Nanobody substitutions against an SCP2 domain-containing protein from the Asgard group

The target was an SCP2 domain-containing protein from the Asgard group, and the binder was a nanobody; residues are numbered sequentially along each chain.

Target sequence: MYWTLIDMIVNQSGDFIGTLLAEVFRRELLSDRKREKVKKWRISLLLDTDYYPVSINFNNGISIKKGIIKDPDITMTTSMQTIIDITKGKISAFQALRKGELKIKGILRHPLAAIRLYRFMIPALGG

Starting nanobody, the first current lead: DVQLQASGGGSVQAGGSLRLSCVASQNILRFDLMGWYRQVPGSQRERVALIDGDSTLYAGSVEGRFTISRDNAKNSIYLQMNNLKPEDSAVYYCRAFDDNGYWGQGTQVTVSS

A model of the two together, with the target as the first chain:
């Protein structure tokens, strides 16, 4: 089994949401500049969806795992339908926030993490 | 074939307590995530509480009032619901995950003013 450099930086456990997010993130990390910047991040993210929660750890790469992470820096709450709608360009992530279809906790305690995640994930999802 | 049997619903006055039980047909150690969802008519099911080993996750509206727990010997999870409010009235569903997601049958909780 062969691994590309990008596959080695983004790990996932093979579940549906993890596979989707891994493809989205790997596309963004084709940029050498973004890849080197993201590798320096130390951010924990809980993505709480109506399907199941997914933990995303930015620690010298990106690890994506089904389940709960304790004390995440940022929690994003949304539905799987909202993620699909953003990915298809039906709504923007900002529109989803405004409508309450995407909620974010942890901005006050971790504003740098929130800014970093916003600047990375919006282009990745909107694509 | 996974079967999840939820019980313990009923009617209670506001401020009261109920305890929901969910018994799995299989050894619950096979599941990496289990929990409770609820649904009022006309709305999507919403997550109430989840348990993953010793880690738990609660909806903000129930935090501090509801407690999820797991008993591996009895192949069960529980939801202790204290200080119940009328807005907690819903059908409550047990859910479990391995590589797939499974739903139990619902149990009705009704909280009167």
């Amino acid at each position: 089994m062969y691994w590309t450099l990008i596959d080695m930086i983004v790990n996932q456990s093979g579940d549906f949401i993890g596979t989707l997010l891994a493809e989205v993130f790997r596309r963004e990390l084709l940029s050498d500049r973004k890849r080197e910047k993201v590798k320096k991040w130390r951010i924990s993210l809980l993505l709480d969806t109506d399907y199941y929660p997914v933990s995303i750890n930015f620690n010298n790469g990106i690890s994506i795992k089904k389940g709960i992470i304790k004390d995440p820096d940022i929690t994003m709450t949304t539905s799987m339908q909202t993620i699909i709608d953003i990915t298809k360009g039906k709504i923007s992530a900002f529109q989803a926030l405004r409508k309450g279809e995407l909620k974010i906790k942890g901005i006050l305690r971790h504003p740098l993490a929130a800014i970093r995640l916003y600047r990375f994930m919006i282009p990745a999802l909107g694509g | 074939d996974v079967q999840l049997q939820a019980s313990g619903g009923g009617s209670v006055q506001a401020g009261g307590s109920l305890r929901l039980s969910c018994v799995a047909s299989q050894n619950i150690l096979r599941f990496d995530l289990m929990g409770w969802y609820r649904q009022v008519p006309g709305s999507q099911r919403e997550r109430v509480a989840l348990i993953d080993g010793d880690s738990t996750l609660y909806a903000g509206s129930v935090e501090g009032r509801f407690t999820i727990s797991r008993d591996n010997a009895k192949n069960s999870i529980y939801l202790q619901m204290n200080n119940l409010k009328p807005e907690d009235s819903a059908v409550y569903y047990c859910r479990a995950f391995d590589d797939n997601g499974y739903w139990g049958q619902g149990t009705q909780v009704t909280v009167s003013s």

All structures and binding outcomes reported here were calculated, and none was measured.

Design 1. Two binder substitutions were made, L57->Y in CDR2 and R95->H in CDR3. The L57->Y, R95->H variant was dropped, as it was predicted to bind the target worse than the current lead. The first change replaced an aliphatic side chain with a larger aromatic one, and the second gave up most of a positive charge. Neither residue could be placed reliably against the target before or after, so no contact explains the result.

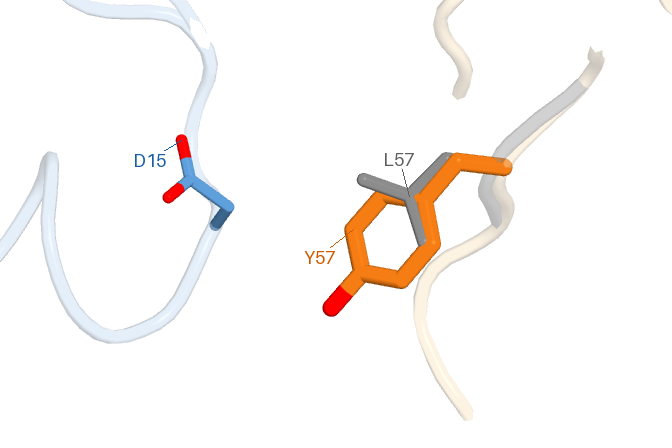
Close-up of L57->Y (design 1), with the old side chain in gray, the new one in orange and target residue D15 in blue; the old binder is laid onto the new pose. The close-ups each come from a single predicted structure, whose polar contacts are dashed; the text counts only contacts that most of the models share.

Design 2. The substitutions were S55->Y in CDR2 and D99->E in CDR3. This design was predicted to show weaker binding than the current lead, which stayed the starting nanobody. S55->Y put a bulky aromatic ring where a small hydroxyl side chain had been, while D99->E kept the negative charge on a slightly longer side chain. The modelled poses were too uncertain to assign contacts to either residue, and the cause remains open.

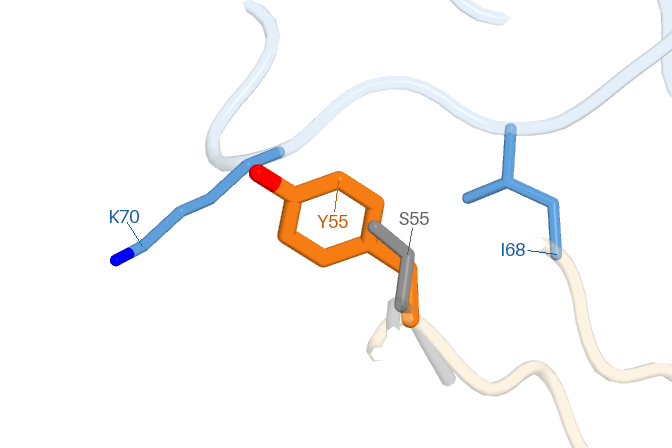
Close-up of S55->Y (design 2), with target residues I68 and K70 drawn.

Design 3. D32->L in CDR1 was combined with S55->Y in CDR2. The predictions made this pair a loser for binding the target, and neither change was kept. D32->L exchanged a negative charge for a greasy side chain, and S55->Y again added aromatic bulk. With no dependable placement of either residue, old or new, the two effects could not be separated.

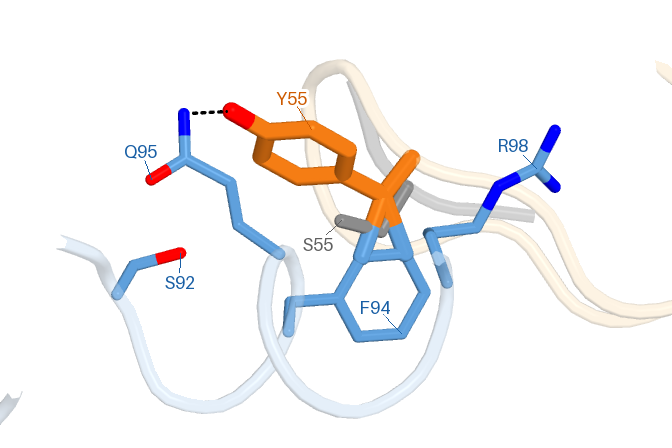
Close-up of S55->Y (design 3), with target residues S92, F94, Q95 and R98 drawn and the old binder laid onto the new pose.

Design 4. Both substitutions fell in CDR2: D52->K and S55->R. The D52->K, S55->R variant was dropped, with predicted binding worse than that of the current lead. D52->K reversed a charge and S55->R introduced one, so the loop became more positive by three units. Whether that shift caused the loss cannot be read from the models, which gave no trustworthy contacts at either position.

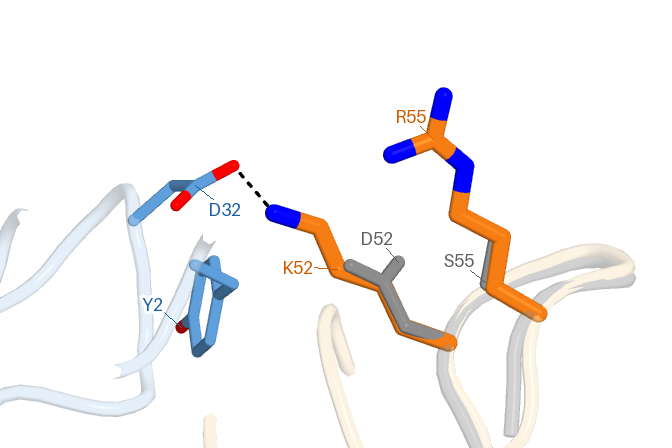
Close-up of D52->K and S55->R (design 4), with target residues Y2 and D32 drawn and the old binder laid onto the new pose.

Design 5. S55->V in CDR2 was paired with F97->Y in CDR3. This design was expected to show weaker binding than the current lead, so the starting residues were retained. S55->V removed a hydroxyl group and left a purely hydrophobic side chain; F97->Y did the opposite, adding a hydroxyl to an aromatic ring. Neither position had a reliable modelled contact, so the result has no structural explanation.

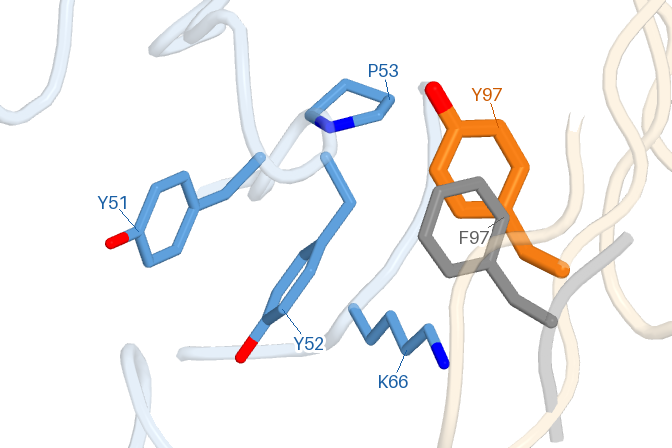
Close-up of F97->Y (design 5), with target residues Y51, Y52, P53 and K66 drawn.

Design 6. The substitutions were L57->K in CDR2 and D98->N in CDR3. On the predictions, the pair was a loser for binding the target, and the current lead was unchanged. L57->K replaced an aliphatic side chain with a charged one, whereas D98->N removed a negative charge at nearly constant size. Contacts were unresolved at both sites, leaving it unclear which change did the harm.

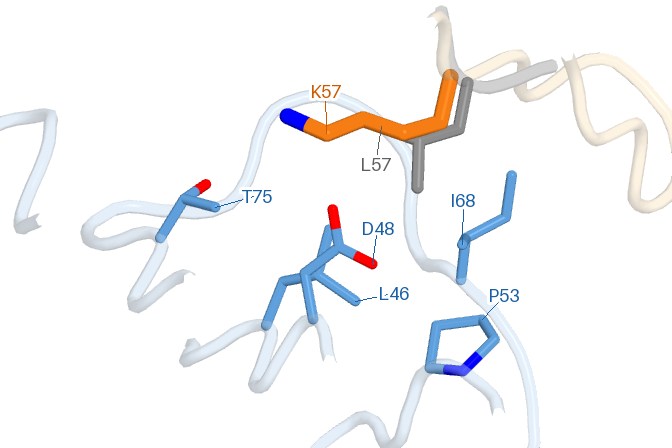
Close-up of L57->K (design 6), with target residues L46, D48, P53, I68 and T75 drawn.

Design 7. Two neighboring CDR3 residues were changed, F97->E and D98->N. The F97->E, D98->N variant brought no predicted gain and no predicted loss, and it was not carried forward. The negative charge in effect moved one position along the loop, from 98 to 97, at the cost of an aromatic ring. No contact was confidently modelled for either residue, so the neutral result does not show that the ring was dispensable.

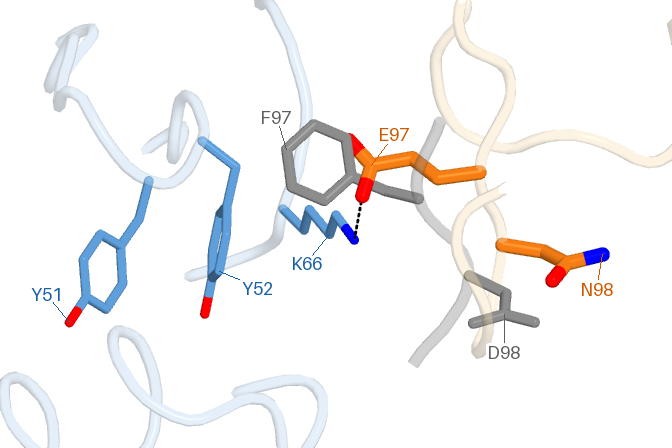
Close-up of F97->E and D98->N (design 7), with target residues Y51, Y52 and K66 drawn.

Design 8. G53->D and S55->V were introduced together in CDR2. This design was predicted to show weaker binding than the current lead, and both substitutions were discarded. G53->D added a charged side chain where there had been none, which also generally makes the backbone less flexible. S55->V again replaced a polar side chain with a hydrophobic one. The uncertain poses offered no contact-based reason.

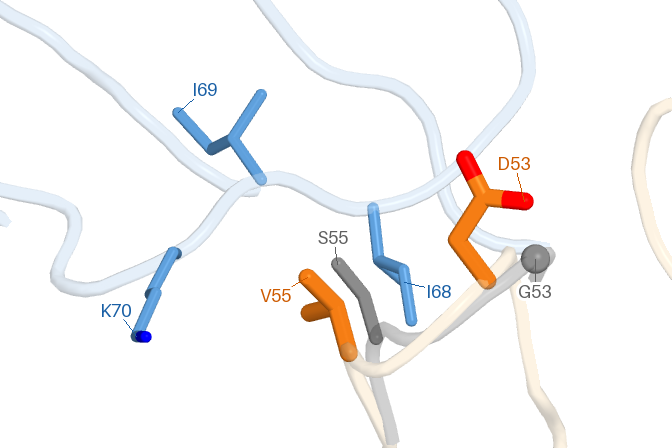
Close-up of G53->D and S55->V (design 8), with target residues I68, I69 and K70 drawn.

Design 9. The CDR2 substitutions were L50->Y and S55->N. The predictions made this pair a winner for binding the target, and both changes were carried into a new current lead. Y50 was modelled hydrogen bonding to the backbone of target T49 and lying against target Y52 and P53. N55 hydrogen bonded to the backbone of I68 and also rested against that residue. The added polar groups probably helped by making these bonds, although the old contacts were unresolved and the two changes were not tested apart.

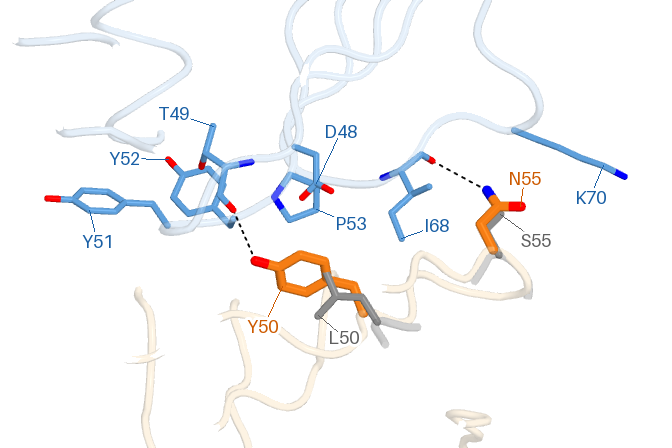
Close-up of L50->Y and S55->N (design 9), with target residues D48, T49, Y51, Y52, P53, I68 and K70 drawn.

Design 10. Two CDR3 substitutions followed, F97->Y and G101->D. The F97->Y, G101->D variant was kept, as its predicted binding was better than that of the current lead. F97 had been in contact with target Y52 and K66; Y97 instead met Y51 and Y52. G101 had no steady contact, and D101 made only a marginal one with Y51. Elsewhere, the binder's D32 reached K66, L33 reached Y52, and Y50 gained a bond to the backbone of D50, while Y37 and D98 each lost a hydrogen bond. The gain may therefore reflect a general resettling more than either new side chain.

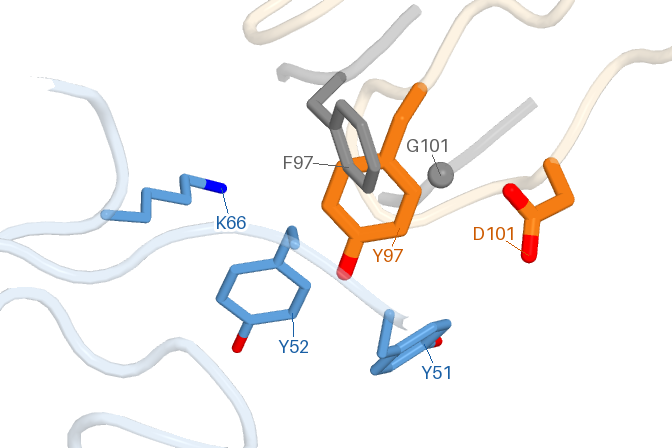
Close-up of F97->Y and G101->D (design 10), with target residues Y51, Y52 and K66 drawn.

Design 11. D32->E in CDR1 was combined with D52->W in CDR2. This design was predicted to show far weaker binding than the current lead, which was left as it was. Before the change, D32 formed a salt bridge with target K66, and D52 hydrogen bonded to the backbone of I68 and rested against that residue. Neither replacement could be placed with confidence. E32 preserved the negative charge, so the larger change in chemistry was at position 52, but the pair does not prove where the fault lay.

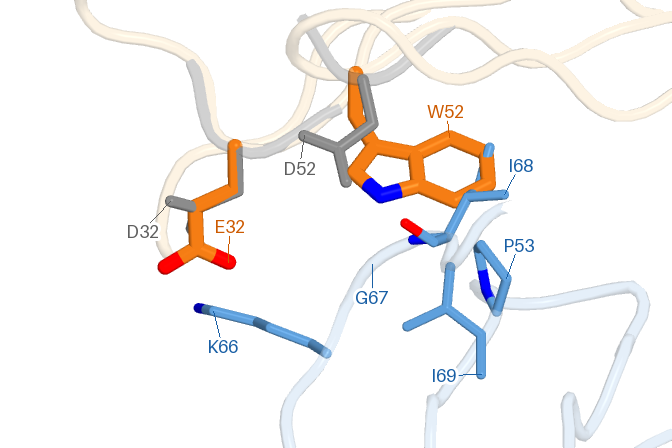
Close-up of D32->E and D52->W (design 11), with target residues P53, K66, G67, I68 and I69 drawn and the variant laid onto the earlier design's pose.

Design 12. The CDR2 substitutions were Y50->F and D52->G. On the predictions, the pair was a heavy loser for binding the target, and it was dropped. Y50 had hydrogen bonded to the backbones of T49 and D50 and lain against Y52 and P53, while D52 had engaged I68. No reliable contact remained for either residue. A likely contributor was the missing hydroxyl of F50, without which the side chain cannot form those hydrogen bonds; D52->G also removed a whole side chain.

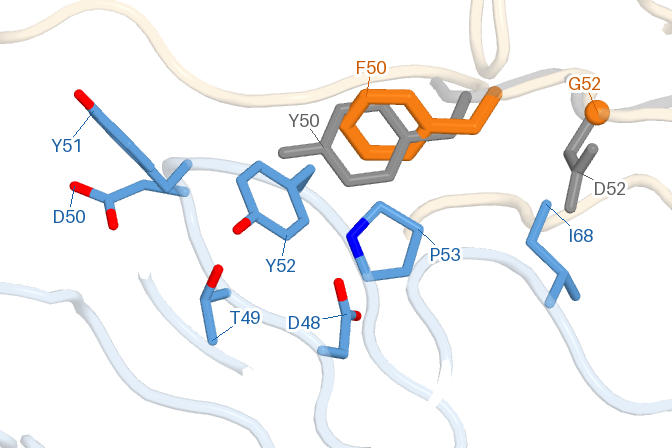
Close-up of Y50->F and D52->G (design 12), with target residues D48, T49, D50, Y51, Y52, P53 and I68 drawn.

Design 13. R95->N and D99->Y were made in CDR3. The R95->N, D99->Y variant was dropped, with predicted binding far worse than that of the current lead. R95 lost its hydrogen bond to the backbone of target Y51, and N95 found no steady partner. D99 lost its salt bridge with K66, and Y99 lay against S13 instead. The separate salt bridge from D32 to K66 disappeared too. Loss of negative charge opposite K66 probably contributed, since tyrosine cannot replace it.

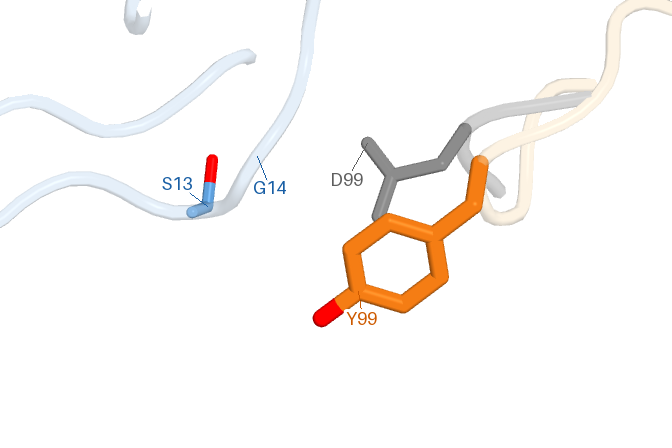
Close-up of D99->Y (design 13), with target residues S13 and G14 drawn and the old binder laid onto the new pose.

Design 14. D52->N and L57->Y were combined in CDR2. This design was expected to show far weaker binding than the current lead, so D52 and L57 were retained. D52 had bonded to the backbone of I68, and L57 had nestled against target L46, D48 and I68. Both sets of contacts became unresolved. The bulkier, more polar tyrosine may have suited the leucine's site poorly, but the loss of charge at position 52 was not tested separately.

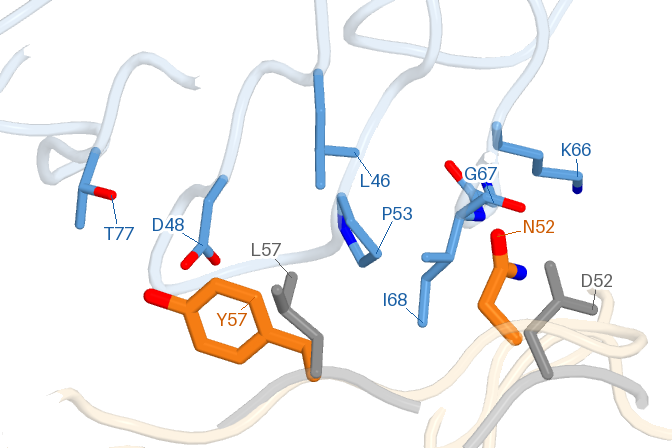
Close-up of D52->N and L57->Y (design 14), with target residues L46, D48, P53, K66, G67, I68 and T77 drawn and the variant laid onto the earlier design's pose.

Design 15. L57->W in CDR2 was joined to R95->I in CDR3. The predictions made this pair a clear loser for binding the target, by a large margin, and neither change was adopted. L57 had lain against L46, D48 and I68, and R95 had hydrogen bonded to the backbone of Y51. Neither new residue was placed reliably. Isoleucine cannot make a side-chain hydrogen bond, which probably cost something, though the much larger tryptophan may also have disturbed the fit.

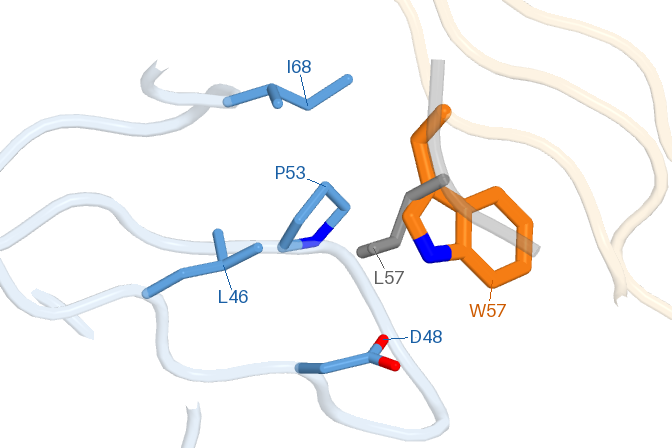
Close-up of L57->W (design 15), with target residues L46, D48, P53 and I68 drawn.

Design 16. The substitutions were D32->E in CDR1 and D98->N in CDR3. The D32->E, D98->N variant was kept, its predicted binding being better than that of the current lead. E32 maintained the salt bridge with target K66, as expected from its unchanged charge. Residue 98 had no steady contact as either aspartate or asparagine, and L57 gained contact with P53. These modest differences do not fully account for the improvement or assign it to one substitution.

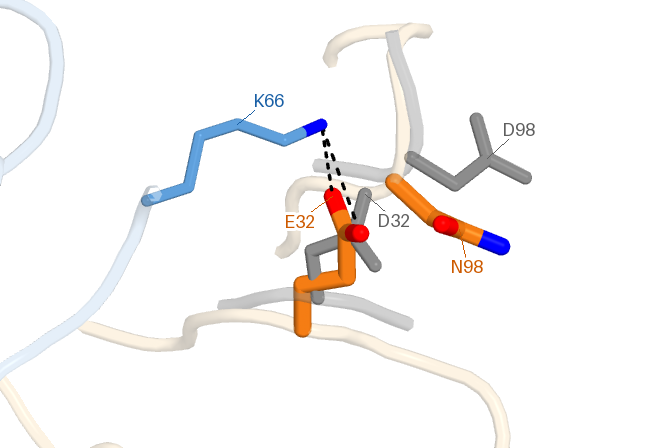
Close-up of D32->E and D98->N (design 16), with target residue K66 drawn.

Design 17. L33->I in CDR1 was tested with D52->Y in CDR2. This design was predicted to bind on par with the current lead, and it was not carried forward. I33 kept contact with target Y52 but lost P53. The binder's own Y52 gave up the hydrogen bond to I68 and gained contacts with P53 and G67. R47 newly engaged T49 and D50, while Y50 and N55 each lost a hydrogen bond. These gains and losses may have roughly cancelled.

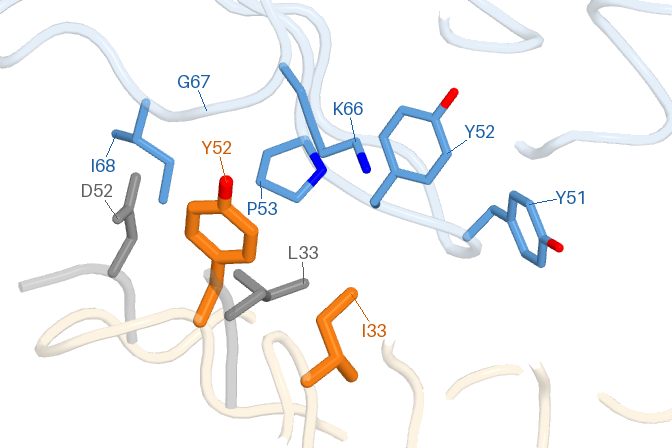
Close-up of L33->I and D52->Y (design 17), with target residues Y51, Y52, P53, K66, G67 and I68 drawn.

Design 18. D52->Y was made again in CDR2, now with N55->S, which restored the starting residue at position 55. On the predictions, the pair was a winner for binding the target, and both changes entered the current lead. Binder Y52 rested against P53, K66 and G67 in place of D52's contacts with I68. S55 retained only a faint contact with I68, losing N55's hydrogen bond. R47 again gained contacts with T49 and D50. The broader aromatic surface at position 52 may have helped, but design 17 showed that it did not guarantee a predicted gain.

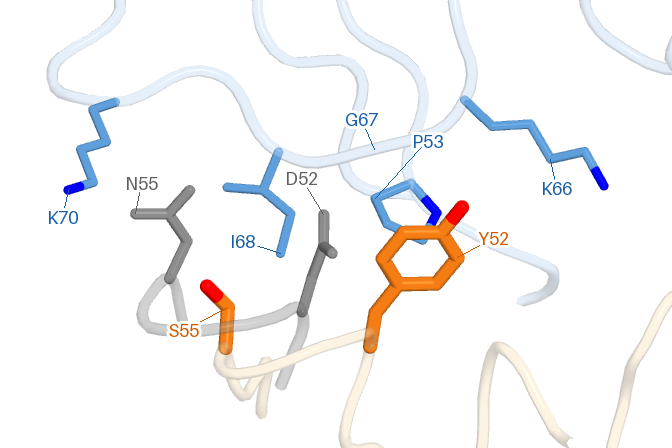
Close-up of D52->Y and N55->S (design 18), with target residues P53, K66, G67, I68 and K70 drawn.

Design 19. Y52->Q in CDR2 was combined with Y97->F in CDR3. The Y52->Q, Y97->F variant was dropped, as it was predicted to bind far worse than the current lead. Q52 exchanged contacts with P53, K66 and G67 for a hydrogen bond to the backbone of I68 and contact with that residue. F97 still met target Y52 and added K66. R47 lost its bond to T49, and L33 lost target Y52. Losing the aromatic ring at position 52 was probably costly, though the tyrosine hydroxyl at position 97 disappeared at the same time.

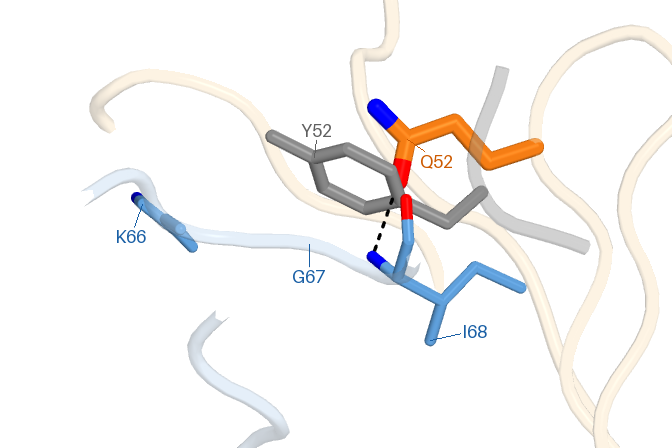
Close-up of Y52->Q (design 19), with target residues K66, G67 and I68 drawn and the old binder laid onto the new pose.

The best design overall was design 18, predicted to bind far better than the starting nanobody. It differed from the start by D32->E, L50->Y, D52->Y, F97->Y, D98->N and G101->D.

Final sequence: DVQLQASGGGSVQAGGSLRLSCVASQNILRFELMGWYRQVPGSQRERVAYIYGDSTLYAGSVEGRFTISRDNAKNSIYLQMNNLKPEDSAVYYCRAYNDNDYWGQGTQVTVSS

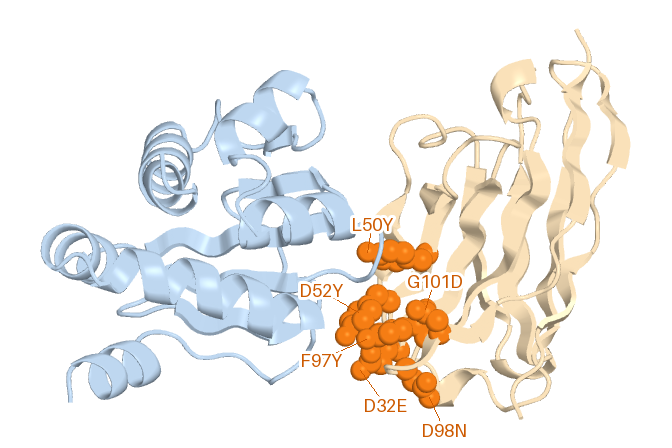
The whole final complex, with the target in pale blue, the binder in pale orange and the side chains that differ from the start as orange spheres.

The predictions favor a binder that matches the mixed character of this surface. Target K66 calls for negative charge, supplied in the final model by E32 and D99. Either acid was accepted in a lead at position 32, whereas D99->Y accompanied a large predicted loss.

Around target residues 49 to 53, tyrosine at position 50 is favored because it offers both an aromatic surface and a hydrogen-bonding hydroxyl; removing that hydroxyl was unfavorable, though only in combination. Y97 and L33 add contacts with target Y52, and R95 bonds to the backbone of Y51. Every replacement of R95 came with a worse prediction, always alongside another change. From the framework, R47 pairs with D48, and Y37 bonds to the backbone of D50.

Position 57 favors leucine against D48, P53 and I68; tyrosine, lysine and tryptophan all appeared only in designs predicted to be worse. Position 52 accepted tyrosine, while tryptophan, glycine, asparagine, lysine and glutamine all appeared in losing pairs. Position 55 is best kept small or modestly polar: serine and asparagine both occurred in leads, whereas tyrosine, arginine and valine did not.

The main things to avoid are losing the acids facing K66, placing aromatic bulk or charge at position 57, and removing hydrogen-bonding side chains near target residues 49 to 51. Because substitutions were always tested in pairs, these remain preferences suggested by the predictions, not isolated effects.